The target is a SPOR domain-containing protein from Bacteroidota.

Target sequence: MRTKLLLTLLLAISFTSCQFFDRVFNKNKAADTLVVWEAKQDSIKKAEVLKVKKIEEARRAKEKSIQDSLMRVKEMEAKNRFQVIIGSFKVPNNADEFQKQVTNLGFNSAKIVESPNGFRMVSVAAFDTYSKAANEILRINRSKAEPIEMWVYEGNR

Starting minibinder: SDEDERARRIFRRARRDQLREFEEIVEESDDDDDAEFRLRAAQLFLQASGAYSSGNDKQYDTFEAVMAQMEELVSDYLRRNADQ

Every structure here is modeled, and every statement about binding is a prediction drawn from the modeled interface, not a measurement.

## Variant 1: positions 7, 21 and 60

The binder mutations are A7->L, E21->S and Y60->M. In the starting design, A7 rests on target L105 and Y60 on target P147. E21 lies along target F89, K90 and V91, hydrogen bonding to N94 and the backbone of K90 and V91.

Computed binding goes down, and no reliable pose emerges. Serine is probably too short to make glutamate's hydrogen bonds, though the other mutations may contribute.

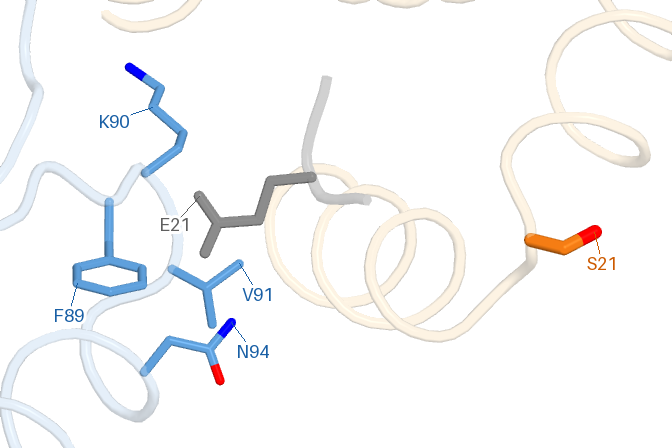
E21->S overlaid on the starting pose near target F89, K90, V91 and N94, with the old side chain gray, the new one orange and target residues blue. Only one of the repeated predictions is pictured each time, with dashes for its possible hydrogen bonds; some don't hold up in repeat predictions, and the text doesn't count them.

## Variant 2: positions 71 and 78

E71->V and L78->D both fall in the binder's third helix. E71 hydrogen bonds to target S88 and leans on F119, while L78 only grazes target K90.

The pair is predicted to strengthen binding, making this the current lead. Neither new residue holds a lasting contact, but the pose shifts: binder D17 meets target F89, and binder I25 replaces F22 against target F119. The gain may come from this repositioning.

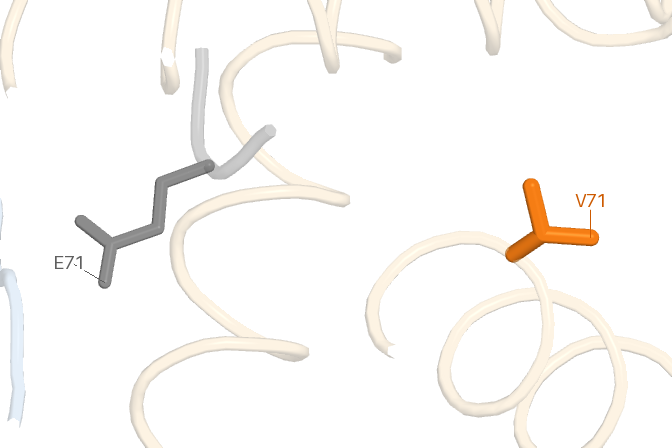
E71->V with the old binder overlaid on the new pose, and no target residue near enough to draw.

## Variant 3: positions 11 and 15

F11->W and R15->E alter the first helix. F11 sits in a hydrophobic patch formed by target I86, F98, V102, L105 and I148. R15 hydrogen bonds to the backbone of target I86 and E149.

Computed binding goes down sharply, leaving the binder's placement uncertain. Tryptophan may be too large for the patch, and glutamate cannot donate arginine's hydrogen bonds and would bring negative charge near target E149.

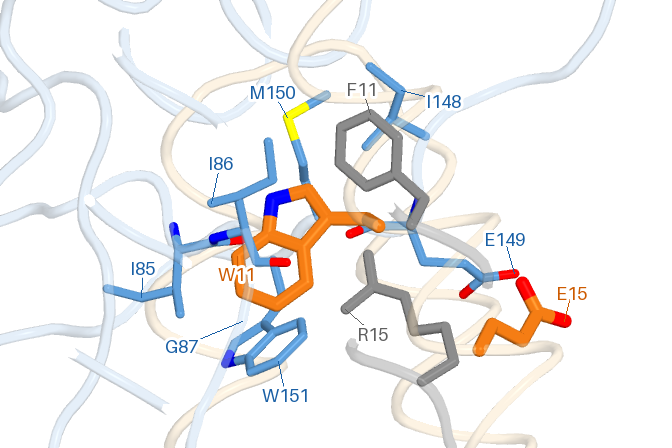
F11->W and R15->E overlaid on the lead's pose near target I86, G87, I148 and E149.

## Variant 4: positions 17, 21 and 66

This variant combines D17->Y, E21->V and V66->P. D17 touches target F89, E21 hydrogen bonds to target K90, V91 and N94, and V66 has no regular partner.

Together they are predicted to weaken binding greatly, and the model settles on no pose. Valine's side chain cannot hydrogen bond, and proline may disrupt the third helix, so there are several plausible causes.

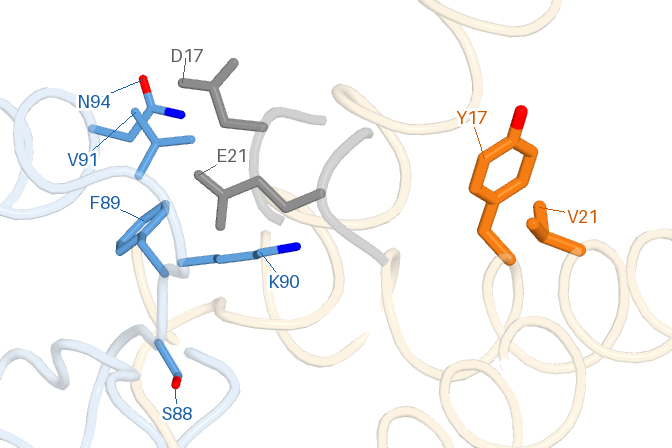
E21->V and D17->Y overlaid on the lead's pose beside target F89, K90, V91 and N94.

## Variant 5: positions 7 and 11

A7->N and F11->V change neighboring turns of the first helix, where A7 meets target L105 and F11 fills the adjoining hydrophobic patch.

The result is a large drop in computed binding, without a dependable pose. Valine likely leaves much of the patch unfilled, while asparagine puts a polar group against a leucine.

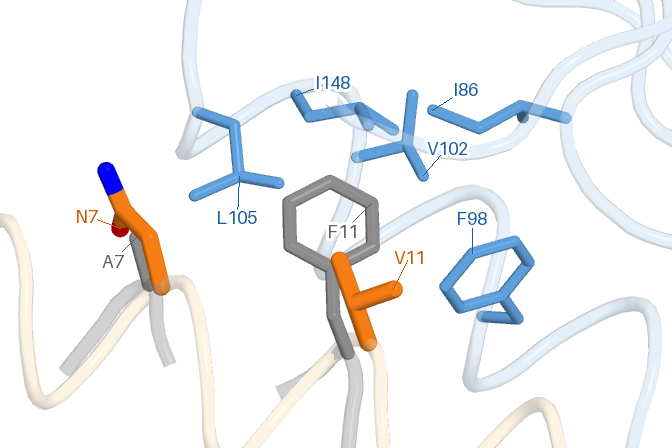
F11->V and A7->N with target I86, F98, V102, L105 and I148.

## Variant 6: positions 14 and 48

The mutations are A14->E and A48->Y. A14 lies against target F98, whereas A48, in the second helix, makes no consistent contact.

Computed binding goes far down, and the binder cannot be placed with confidence. A space suited to alanine's methyl group probably accommodates a long, charged side chain poorly. The tyrosine's share is unknown.

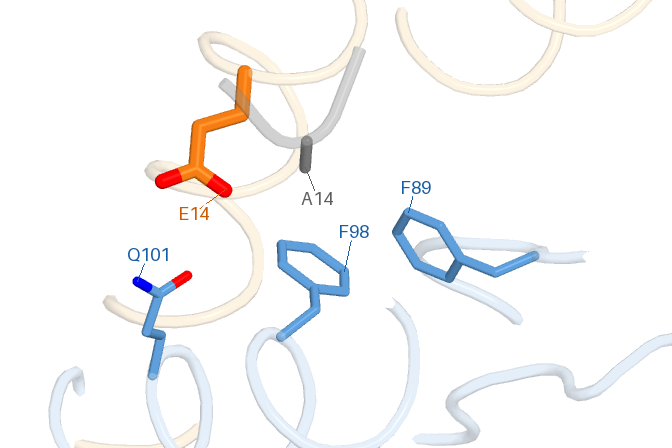
A14->E overlaid on the lead's pose near target F89, F98 and Q101.

## Variant 7: positions 6, 53 and 54

Here R6->E joins S53->G and S54->Y. R6 brushes target N104, and neither serine, both in the second helix, engages the target steadily.

This set is predicted to weaken binding and yields no trustworthy pose. Such marginal contacts do not explain the loss, although glycine might loosen the helix.

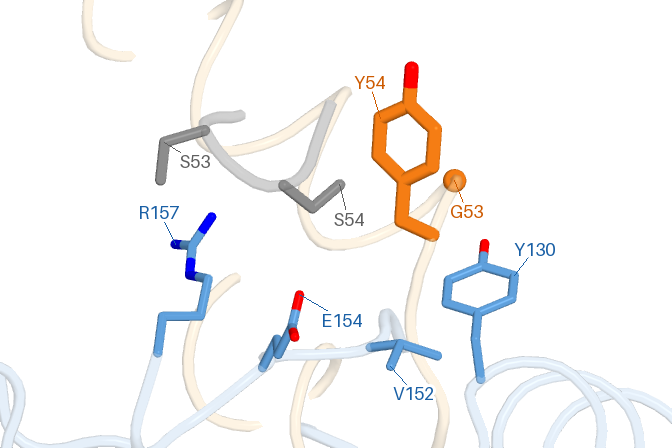
S54->Y and S53->G overlaid on the lead's pose near target Y130, V152, E154 and R157.

## Variant 8: positions 14 and 25

A14->S and I25->E replace first-helix residues that rest on aromatic rings, target F98 and F119 respectively.

Computed binding goes down steeply, with no clear pose. Both mutations put polar groups where nonpolar ones met phenylalanine, which likely costs hydrophobic packing. Their effects cannot be separated.

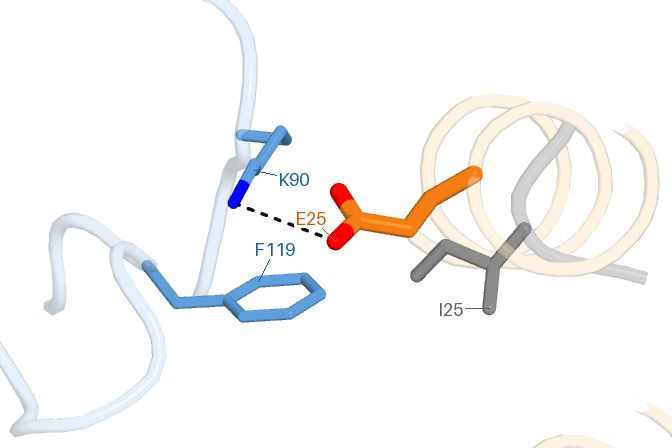
I25->E beside target K90 and F119.

## Variant 9: positions 28 and 59

E28->N lies in the first helix and Q59->G in the loop before the third. Neither original residue keeps a contact with the target.

The variant is predicted to weaken binding, and its pose is unresolved. The contacts offer no explanation; extra loop flexibility from glycine is one possibility.

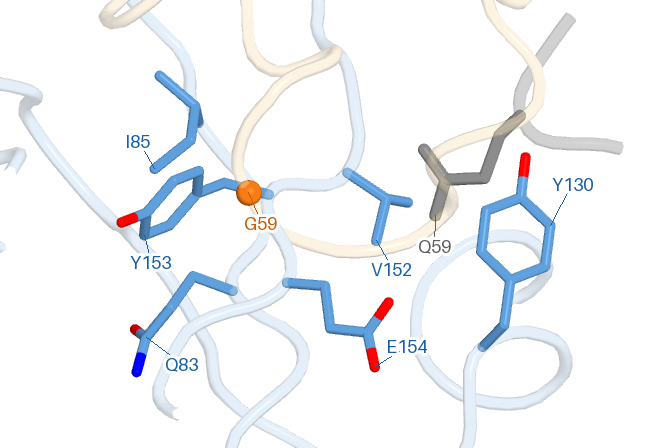
Q59->G overlaid on the lead's pose near target Q83, I85, Y130 and Y153.

## Variant 10: positions 7, 15 and 21

A7->S, R15->Y and E21->R run along the first helix. A7 touches target L105, R15 bonds to the backbone of target I86 and E149, and E21 bonds to target K90, V91 and N94.

A large fall in computed binding follows, with no convincing pose. Charge reversal at 21 is a likely contributor: arginine cannot accept glutamate's hydrogen bonds and would sit near positive target K90. The result does not show that each mutation is harmful.

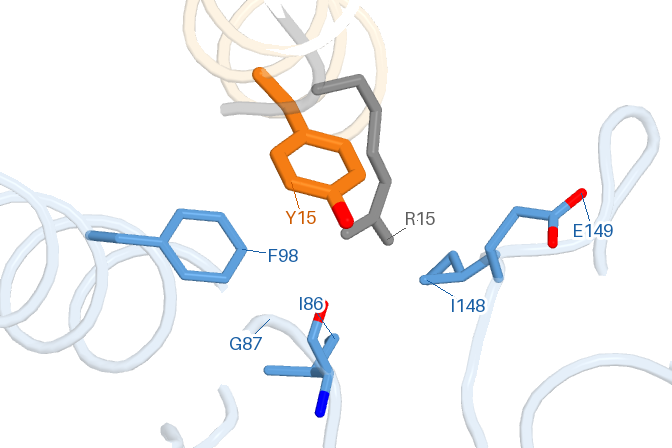
R15->Y overlaid on the lead's pose near target I86, G87, F98, I148 and E149.

## Variant 11: positions 11 and 65

F11->Y adds a hydroxyl to the ring that contacts target I86, F98, V102, L105 and I148. It comes with A65->F, at a third-helix position lacking a stable partner.

These mutations are predicted to weaken binding substantially, and no firm pose remains. Burying a hydroxyl among nonpolar groups is costly, which may account for this, though the added bulk at 65 could also matter.

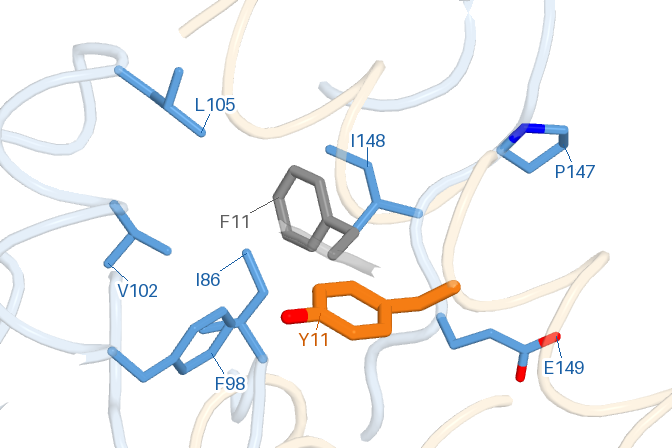
F11->Y overlaid on the lead's pose among target I86, F98, V102, L105 and I148.

## Variant 12: positions 47 and 48

Q47->S and A48->V change adjacent second-helix residues, neither in sustained contact with the target.

Computed binding goes down, and the pose is in doubt. No direct contact accounts for this, but both replacements favor helices less than the originals and might unsettle the fold.

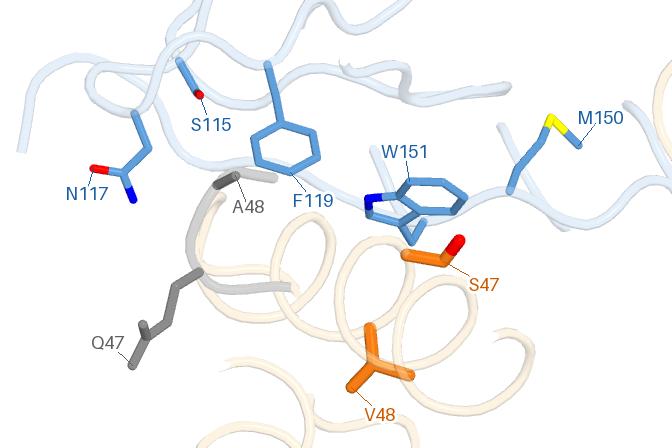
A48->V and Q47->S overlaid on the lead's pose near target S115, N117, F119, M150 and W151.

## Variant 13: positions 6 and 51

R6->F changes the residue that skims target N104, and A51->G removes a second-helix methyl group with no regular target partner.

The prediction is that binding weakens, with no well-defined pose. The contacts say little about why, though glycine may destabilize the helix.

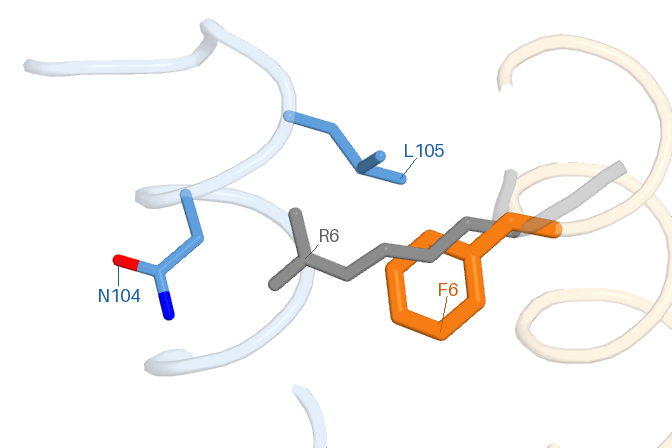
R6->F near target N104 and L105.

## Variant 14: positions 64, 68 and 75

E64->Q, A68->G and S75->L lie along one side of the third helix. In the current lead, none of the original residues touches the target consistently.

Computed binding goes up, and this variant becomes the current lead. The pose shifts, with Q64 against target E149, M150 and W151, G68 just reaching W151, and L75 on P116 and N117. Binder F63 gains a backbone hydrogen bond to target E149, and binder V71 meets target W151. Meanwhile F11 loses target V102, and R15 loses its hydrogen bonds to the target backbone.

Removing negative charge near target E149 and bulk near W151 may let the helix settle closer, but no single mutation can be credited.

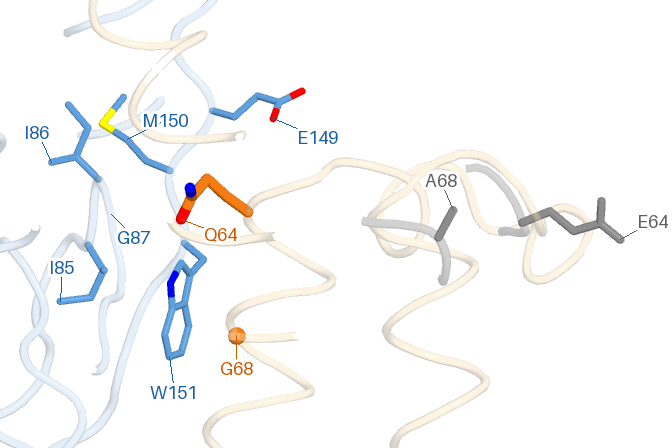
E64->Q and A68->G with the old binder overlaid on the new pose, near target E149, M150 and W151.

## Variant 15: positions 15 and 75

The mutations are R15->Y and L75->E. R15 now forms a salt bridge with target E149, and L75 rests on target P116 and N117.

This combination is predicted to strengthen binding and becomes the current lead. Y15 lies against target E149, while E75 both contacts and hydrogen bonds to target Y153. Binder Q64 loses target W151.

The new hydrogen bond may help, and the salt bridge appears dispensable. R15->Y also featured in variant 10, suggesting that the earlier loss came from its companion mutations or the different pose.

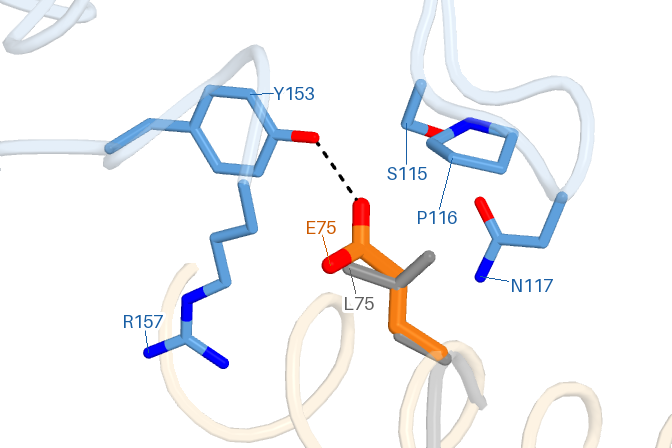
L75->E near target P116, N117, Y153 and R157.

## What the predictions favor

Variant 15 is the best design overall, with a confidently modeled interface and computed binding far above the start. It carries R15->Y, E64->Q, A68->G, E71->V, S75->E and L78->D.

Final sequence: SDEDERARRIFRRAYRDQLREFEEIVEESDDDDDAEFRLRAAQLFLQASGAYSSGNDKQYDTFQAVMGQMVELVEDYDRRNADQ

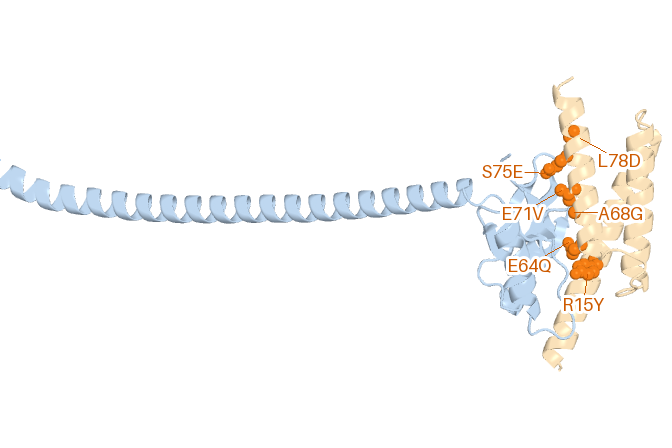
The final complex, with the target pale blue, the binder pale orange and side chains that differ from the start as orange spheres.

The predictions favor a nonpolar face on the binder's first helix: small alanines at 7 and 14, with I10 and F11, covering the target surface around I86, F98, L105 and I148. Further along, E21 supplies hydrogen-bond acceptors for the target's K90 and V91 backbone and N94, Q18 bonds to the target's S88 backbone, and I25 covers target F119. R8 pairs with target E146, and tyrosine at 15 suits target E149 in the final pose.

On the third helix, the models favor neutral Q64 beside target E149, with backbone hydrogen bonds from binder 63 and 64, and little bulk at 68. Nonpolar M70, V71 and V74 cover the target surface around F119, with V71 also reaching M121, W151 and Y153. Glutamate at 75 bonds to target Y153.

The predictions disfavor replacing F11 or E21, putting polar groups at 7, 14 or 25, and introducing proline into the third helix or glycine into the second. These cautions are inferences, since every variant combines several mutations.